Antibody Fv variants against an Acidobacteriota SHSP domain-containing protein

The target, an SHSP domain-containing protein from Acidobacteriota: MPVNRRLRPSQRLWCPAADVYRTNDGWIVKVDLAGVNAEDIEVSLSDRTLVISGVRRDASCGEGVTTYRLEITYSRFEKAIRFPCNIEDAHLARDYRDGLLILHLRRSNTEDCD

The starting Fv, with its heavy chain (HC) and light chain (LC): VH: QVQLQESGPGLVKPSETLSLTCTVSGFSLTYFSTHWVRQAPGKGLEWLGVISPSGKTKYNTPFTSRLTISVDTSKNQFSLKLSSVTAADTAVYYCAREADGYLYHWGQGTLVTVSS VL: EIVLTQSPDFQSVTPKEKVTITCRASQSVENDLHWYQQKPDQSPKLLIKHVTELNSGIPSRFSGSGSGTDFTLTINSLEAEDAATYYCQQGYSKPFTFGQGTKLEIK

The two are predicted to dock like this:
């Protein structure tokens, strides 16, 4: 019963963990989005940056409970990944299963690389 | 909450330049490409062009000589200028934010009439 | 430029019926085909992205299918509020292009 203290989150923008793999014709990106509905995931490619954004909604607990330990961030999220090559014209295929988003970025041709 | 809002004069004279501004909120222009789309009265949607966060542009082929899209990230604004307008440029003009090849958030649109 | 041709241009439909709208691309757009709904005096609203992915908040009576060059938007049980103009759009290559639109009216 921590009635003597109000916990205020200082900031709640969740930045999901991601792995990036290079392939012969592009990239694979894996993003941990556990608890996110597929329809709430937005993916954007612009210049050299891939942005995965959206919201993780907390619908699991209703009234009649008191908090004991809160570690999961339920908020908007944003993950920005900058690539060494321009990716705006890459062809994107996506798969979302078990809270894991997998993106295949397939480049068309020559790219402006660092 | 993501919002886009077009603004500018509703009436433009033939041969002059149509100039519109889109003011955005709820997202960063440093991450998202933004587009202009128009719709002549009673007609379909026509894509005009896109600007990336770095200022790189791509314009629809009929407009390459007349269209300029620019961005000012410090003001959360991007803009459209279309020179040498005619009555054929009368339309509702929309600004929109791209995600992955689709336009998820749209402004409400502004009607621009080209008339003497 | 990739041309998208919708069919039909307009259709008058009884509530509760199934409605099918097609979009044919002049070359393959893979899965970069999206659908929008536009009601009079309103901005277009994204319905379906990447052929089959229902946008957040869109009723499940809407669905999409197809691949490559031939795509279909389906409304399984038409509601009165579905009266609108529908557009397909390809995001495969710039310039982005839209179909000419399909106007859907309620009988």
């Amino acid at each position: 019963m921590p009635v003597n203290r109000r916990l205020r989150p200082s900031q709640r923008l969740w930045c999901p963990a991601a792995d990036v793999y290079r392939t012969n014709d592009g990239w694979i990106v894996k993003v941990d989005l556990a608890g996110v509905n597929a329809e709430d995931i937005e993916v954007s490619l612009s210049d050299r940056t891939l942005v995965i954004s959206g919201v993780r909604r907390d619908a699991s607990c209703g009234e009649g409970v008191t908090t004991y330990r809160l570690e999961i961030t339920y908020s908007r999220f944003e993950k920005a990944i900058r690539f060494p090559c321009n990716i705006e014209d890459a062809h994107l295929a996506r798969d979302y299963r078990d809270g894991l988003l997998i993106l295949h970025l397939r480049r068309s041709n020559t790219e402006d690389c660092d | 909450q993501v919002q886009l809002q077009e603004s500018g004069p509703g009436l433009v004279k033939p041969s002059e330049t149509l100039s519109l501004t889109c003011t955005v909120s709820g997202f960063s222009l440093t991450y998202f490409s933004t587009h202009w789309v128009r719709q002549a009265p009673g007609k379909g949607l026509e894509w005009l062009g896109v600007i990336s966060p770095s200022g790189k542009t791509k314009y629809n082929t009929p407009f390459t000589s007349r269209l300029t899209i620019s961005v000012d990230t410090s003001k959360n604004q991007f803009s459209l200028k279309l020179s040498s307008v005619t009555a054929a440029d009368t339309a509702v003009y929309y600004c929109a934010r791209e995600a992955d090849g689709y336009l998820y958030h749209w402004g409400q649109g502004t009607l621009v009439t080209v008339s003497s | 430029e990739i041309v998208l041709t919708q069919s039909p241009d307009f259709q008058s439909v009884t509530p509760k019926e199934k409605v099918t709208i097609t979009c044919r691309a002049s070359q393959s757009v893979e899965n970069d085909l999206h659908w929008y709904q536009q009601k009079p005096d309103q901005s277009p609203k994204l319905l379906i992205k990447h052929v089959t992915e229902l946008n957040s908040g869109i009723p499940s009576r809407f669905s999409g299918s197809g691949s490559g060059t031939d795509f279909t938007l389906t409304i399984n049980s038409l509601e009165a509020e579905d009266a609108a103009t529908y557009y397909c759009q390809q995001g495969y290559s710039k310039p982005f292009t839209f179909g000419q639109g399909t106007k859907l009216e309620i009988k």

The site centered on the target strand around E42, V43 and S44. There HC R97 formed a salt bridge with target E42, HC A99 and D100 hydrogen-bonded through their backbones, and HC F32 rested on target S44. To one side, CDR-H2 met target S46 and D47. The LC reached target E39, in a helix, along with the strand residues H91, R94 and R106.

Binder residues carry the label HC or LC, and numbering is sequential along each chain. All complexes were modeled, and all binding outcomes were predictions rather than measurements. Each design was made from, and compared with, the current lead, which at first was the starting Fv.

When HC F32R was put into the binder, predicted affinity fell sharply. The phenylalanine in CDR-H1 had lain against target S44, whereas the arginine variant could not be placed reliably on the target. A flexible, charged side chain was probably a poor substitute for a flat, nonpolar ring.

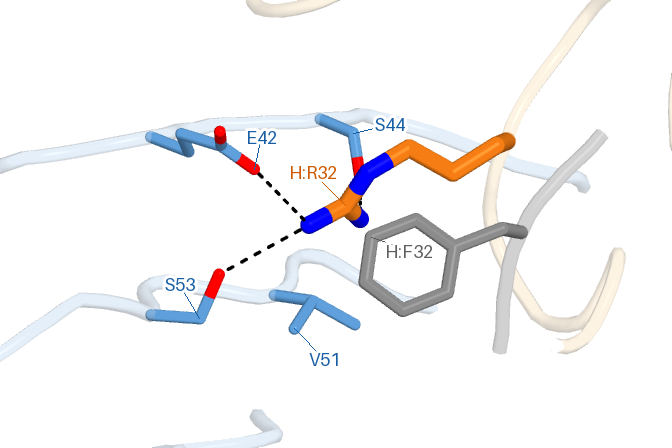
HC F32R near target E42, S44, V51 and S53, with the old side chain gray, the new one orange and target residues blue. In every panel, a dashed line is a polar contact in that particular model; a bond that most other predictions lack is treated as absent in the text.

In the HC D100I variant, predicted recognition was poorer than in the current lead. The CDR-H3 aspartate had paired its backbone with that of target V43 and touched target L92. The variant had no dependable pose. Isoleucine has the same backbone groups, so its branched bulk or lack of charge may have unsettled the loop.

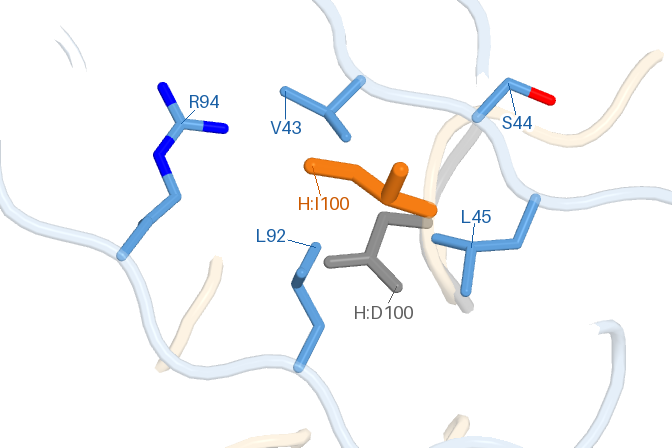
HC D100I laid onto the earlier pose, with target V43, S44, L45, L92 and R94.

The HC F32M variant was predicted to engage the target far less strongly than the current lead did. The ring on target S44 was removed, and no clear binding position emerged. Since nonpolar methionine fared badly too, the position seemed to need aromatic shape as well as hydrophobicity.

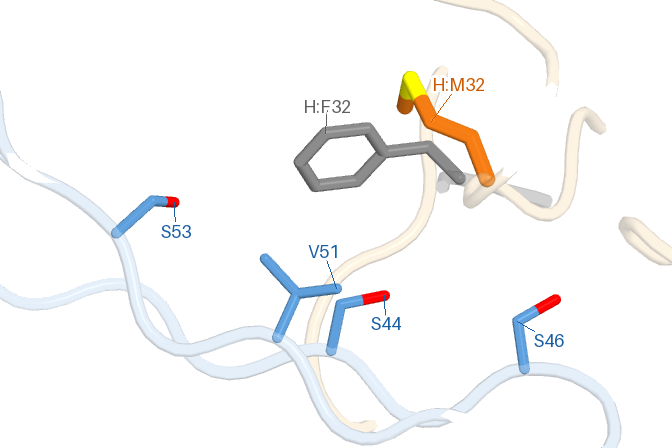
HC F32M laid onto the earlier pose, with target S44, S46, V51 and S53.

Judged against the current lead, HC A99Y conferred diminished predicted binding. The CDR-H3 alanine had sat against target E42, its backbone hydrogen-bonded to target S44. The placement with tyrosine was uncertain, but a large ring may have been hard to fit so near the strand.

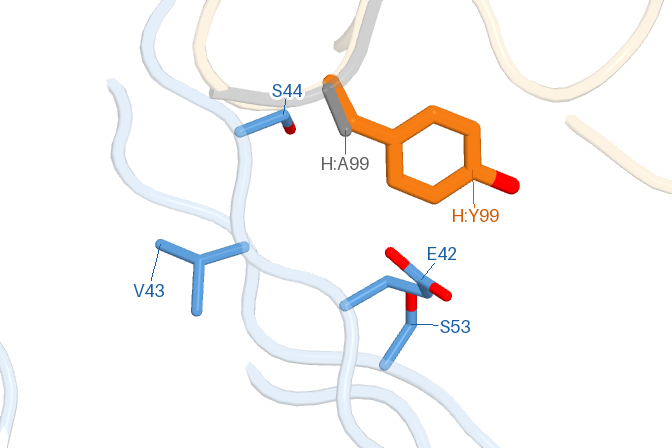
HC A99Y with target E42, V43, S44 and S53.

When HC S54H and LC N31L were introduced together, predicted affinity dropped steeply. The CDR-H2 serine had hydrogen-bonded to target D47 through both backbone and side chain, while the CDR-L1 asparagine had no lasting contact. The model gave no trustworthy arrangement. Losing the hydroxyl was a plausible cause, but neither change was tested alone.

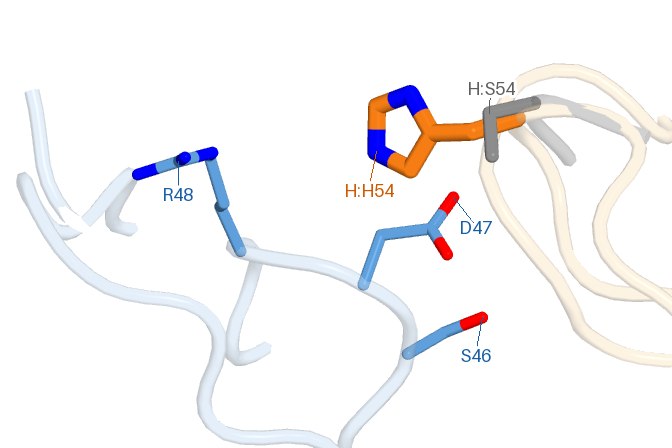
HC S54H laid onto the earlier pose, with target S46, D47 and R48.

In the variant carrying LC N31R and LC Y92Q, modeled recognition was far poorer than in the current lead. The asparagine had lacked a steady partner, and the CDR-L3 tyrosine had leaned on target H91. The new contacts could not be established. Glutamine may have given up useful ring packing, or arginine may have disagreed with the basic target residues facing the LC.

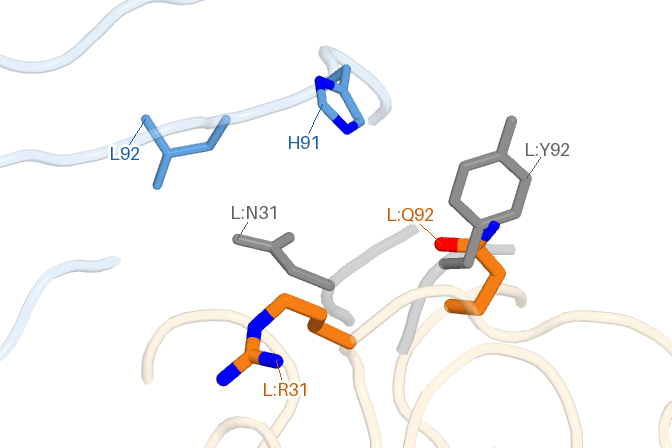
LC Y92Q and LC N31R with target H91 and L92.

The HC K56R variant was predicted to engage the target more strongly than the current lead did. The CDR-H2 lysine had only grazed target D47, N86 and E88. Arginine formed a salt bridge with E88, perhaps because its broad guanidinium group reached the acidic loop more easily in this pose. Elsewhere, LC K94 gained a salt bridge with target D89, and HC A99 lost its backbone bond to target S44. This design became the current lead.

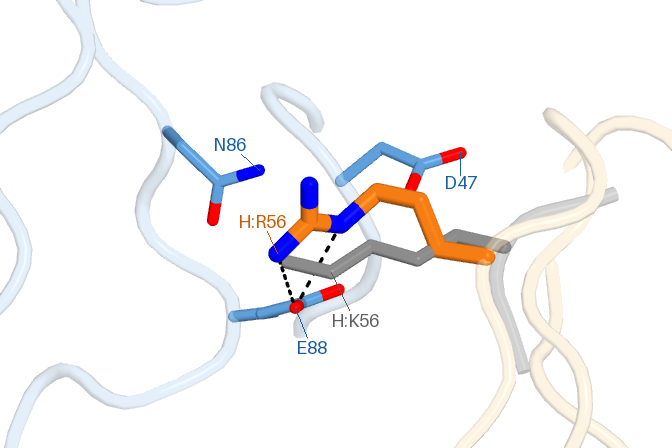
HC K56R with target D47, N86 and E88.

Against that lead, LC E53I with LC N55M conferred improved predicted binding. Both lay in CDR-L2. LC position 53 traded a salt bridge with target R94 for packing against target E39, and LC position 55, previously without a steady contact, just brushed E39. Nonpolar side chains can rest on the carbon stem of a glutamate, which may have helped, though the credit could not be divided.

Other contacts shifted as well. HC D100 settled against target V43, LC E30 hydrogen-bonded to target H91, and LC K49 regained a bond to the backbone of target I41 that it had made at the start. HC Y31 left target A80, and the salt bridges from LC E30 to target R106 and from LC K94 to target D89 were lost. Both changes were carried forward.

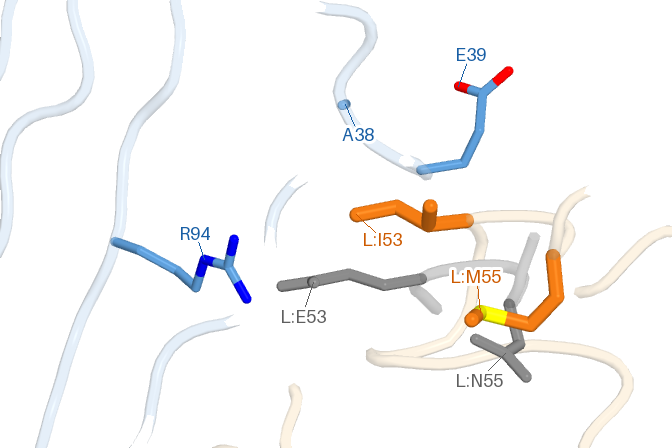
LC E53I and LC N55M with target A38, E39 and R94.

When HC A99N was put into the binder, predicted affinity fell. Asparagine lay against target E42 just as alanine had, so the contacts did not explain the loss. Together with the tyrosine result, it suggested a preference for a small side chain.

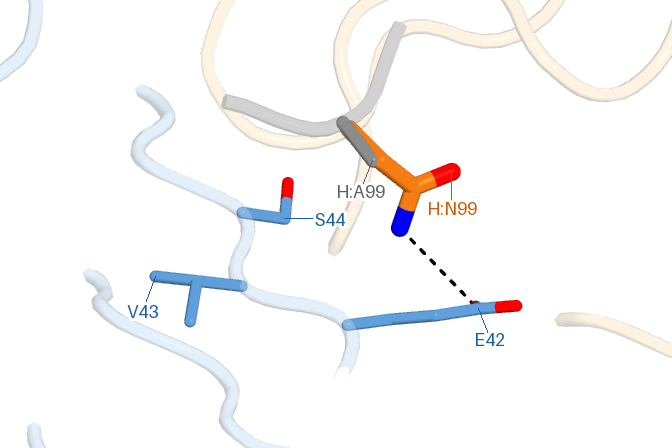
HC A99N with target E42, V43 and S44.

In the HC Y104R variant, predicted recognition was about equal to that of the current lead. Both side chains at this CDR-H3 position made only glancing contact with target E42, and arginine formed no salt bridge. An opposite charge at the fringe apparently offered little, and the tyrosine was kept.

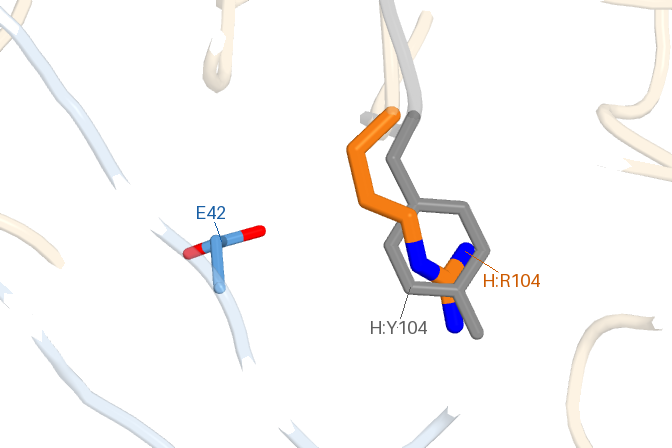
HC Y104R with target E42.

The HC Y31T variant engaged the target more strongly in the predictions than the current lead did. The CDR-H1 tyrosine had rested on target T49 and V51. Threonine kept the V51 contact and added a backbone hydrogen bond to target S44, possibly because a smaller side chain let the loop approach the strand.

Meanwhile HC S52 and S54 gained hydrogen bonds to target E88, and HC R56 gained a salt bridge with target D89. HC S33 lost its bond to target S46, while HC S52 and the backbone of HC S54 let go of target D47. The benefit may have come from this wider rearrangement. The design became the current lead.

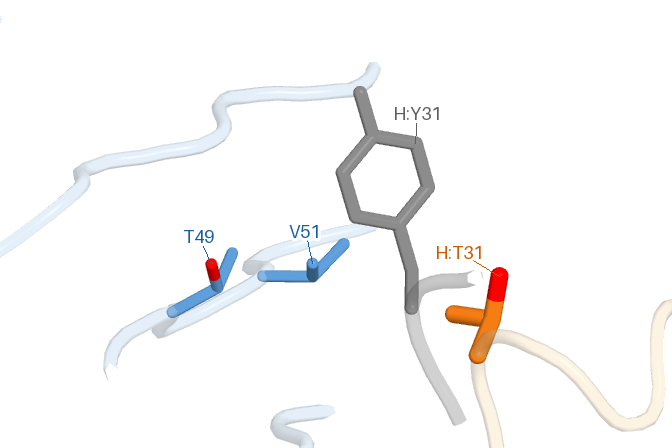
HC Y31T with target T49 and V51.

Judged against the current lead, LC K49M conferred weaker predicted binding. This framework lysine had hydrogen-bonded to the backbone of target A38 and I41 while lying against E39. Methionine preserved only the packing, having no amino group to offer backbone carbonyls, which likely accounted for some of the loss. Also gone were the HC R56 salt bridge with target E88, the HC D100 packing against target R94, and the HC Y102 bond to the backbone of target I41.

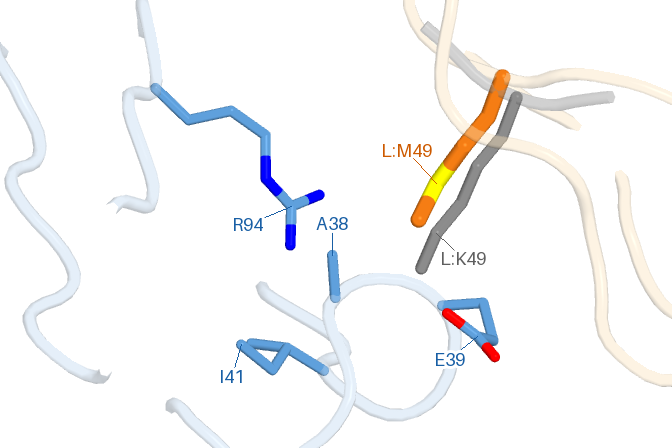
LC K49M with target A38, E39, I41 and R94.

When HC S52D was introduced, computed affinity fell a long way. The CDR-H2 serine had hydrogen-bonded to target E88, whereas aspartate put a negative charge close to target D47 and E88. Repulsion was the likely cause. HC S54 and R56 lost their bonds to E88, and HC T31 lost its bond to target S44, although HC S33 recovered its bond to target S46.

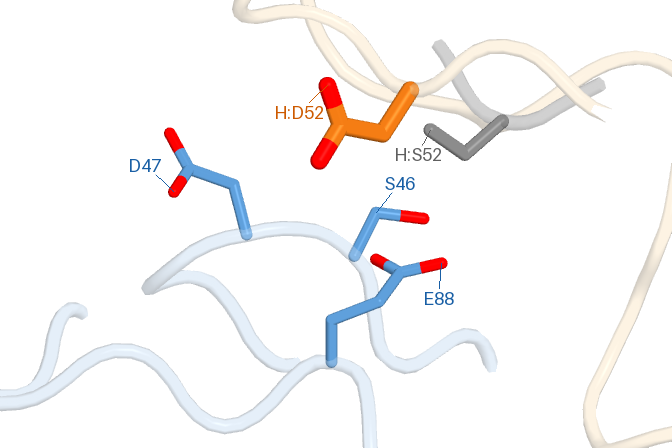
HC S52D with target S46, D47 and E88.

In the HC A99Y variant, now built on the current lead, predicted recognition was again poorer. Tyrosine touched target E42 as alanine had, but HC T31 lost its hold on target S44 and V51. HC S52 switched from target E88 to D47, and HC S33 bonded to target S46. The extra bulk appeared to be accommodated by shifting the neighboring loops.

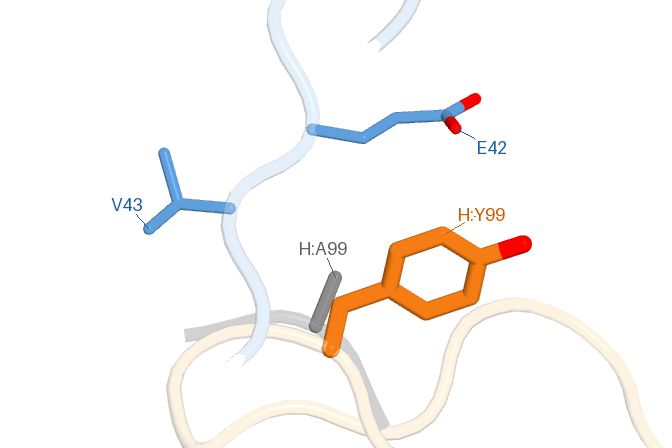
HC A99Y with target E42 and V43.

The HC R97L variant was predicted to engage the target far less strongly than the current lead did. The CDR-H3 arginine had formed a salt bridge with target E42, and the shorter, uncharged leucine found no steady partner. HC T31 lost target S44 and V51, and HC Y102 lost its bond to target I41. New hydrogen bonds from HC R56 to target N86 and from LC D32 to target H91 did not compensate, suggesting that the charge pair anchored the HC.

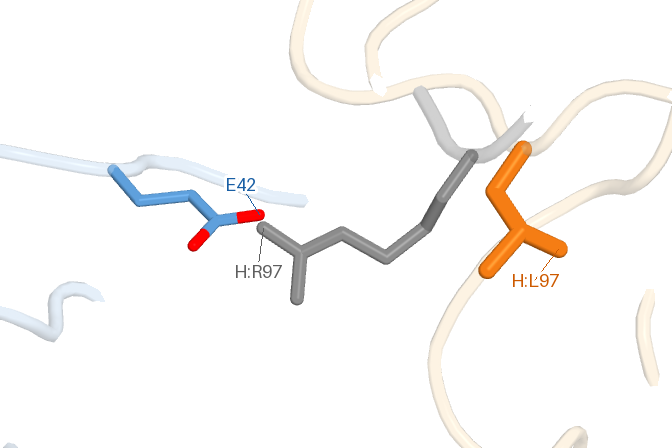
HC R97L with target E42.

Compared with the current lead, HC A99R conferred greatly diminished predicted binding. Alanine had fitted against target E42, but the arginine variant yielded no reliable complex. Although its charge complemented that glutamate, it was probably too large, in keeping with the other replacements here.

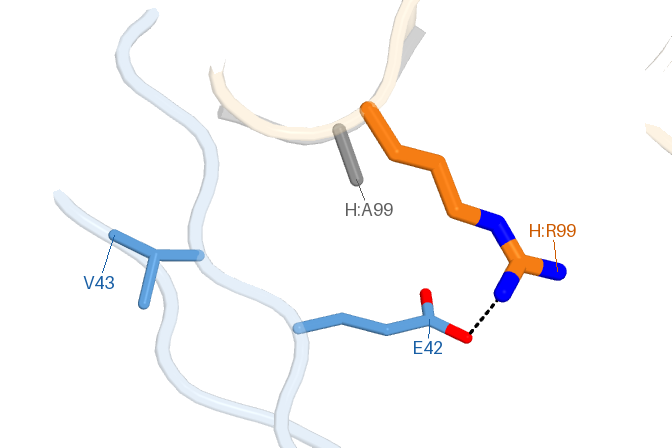
HC A99R with target E42 and V43.

When HC R56K was put into the binder, predicted affinity roughly held. Arginine had lain against target E88 and formed salt bridges with E88 and D89, and lysine retained the bridge to D89. Earlier, lysine had hardly reached this loop, so the advantage of arginine seemed to depend on the surrounding design. The arginine was kept.

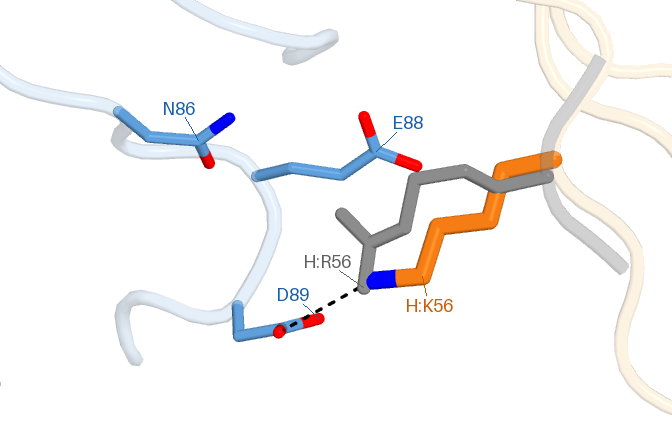
HC R56K with target N86, E88 and D89.

The best design overall carried HC Y31T, HC K56R, LC E53I and LC N55M. It ranked far above the start in predicted binding, and its interface was modeled with confidence.

Its sequence was: VH: QVQLQESGPGLVKPSETLSLTCTVSGFSLTTFSTHWVRQAPGKGLEWLGVISPSGRTKYNTPFTSRLTISVDTSKNQFSLKLSSVTAADTAVYYCAREADGYLYHWGQGTLVTVSS VL: EIVLTQSPDFQSVTPKEKVTITCRASQSVENDLHWYQQKPDQSPKLLIKHVTILMSGIPSRFSGSGSGTDFTLTINSLEAEDAATYYCQQGYSKPFTFGQGTKLEIK

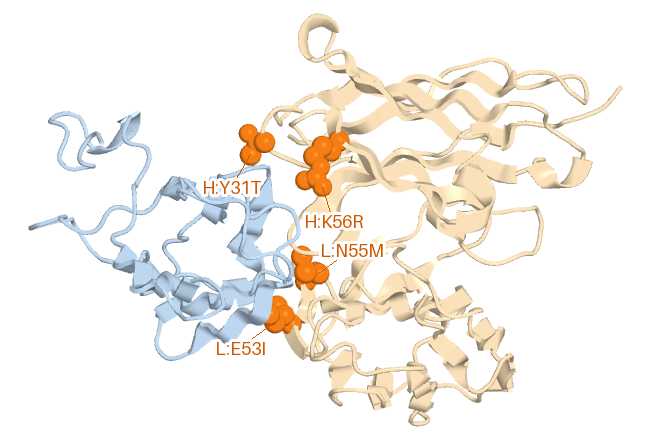
The whole final complex, with the target pale blue, the binder pale orange and the side chains that differ from the start as orange spheres.

Along the central target strand, the predictions favored arginine at HC 97 to pair with target E42, an aromatic ring at HC 32 over target S44, and a small alanine at HC 99. They preferred threonine to tyrosine at HC 31, and aspartate to isoleucine at HC 100, where the final design bonded to the backbone of target V43 and formed a salt bridge with target R94.

Facing the acidic target loop at E88 and D89, the favored designs had serines at HC 52 and 54 and a positive side chain at HC 56, where arginine and lysine ultimately did about equally well. Near target A38 and E39, they had lysine at LC 49 to bond to the backbone, and nonpolar residues at LC 53 and 55, supported only as a pair. They also kept LC Y92 against target H91, though neither it nor HC S54 was tested alone. The predictions argued against adding bulk at HC 99, placing an acid at HC 52, removing the ring at HC 32, or making HC 97 or LC 49 nonpolar.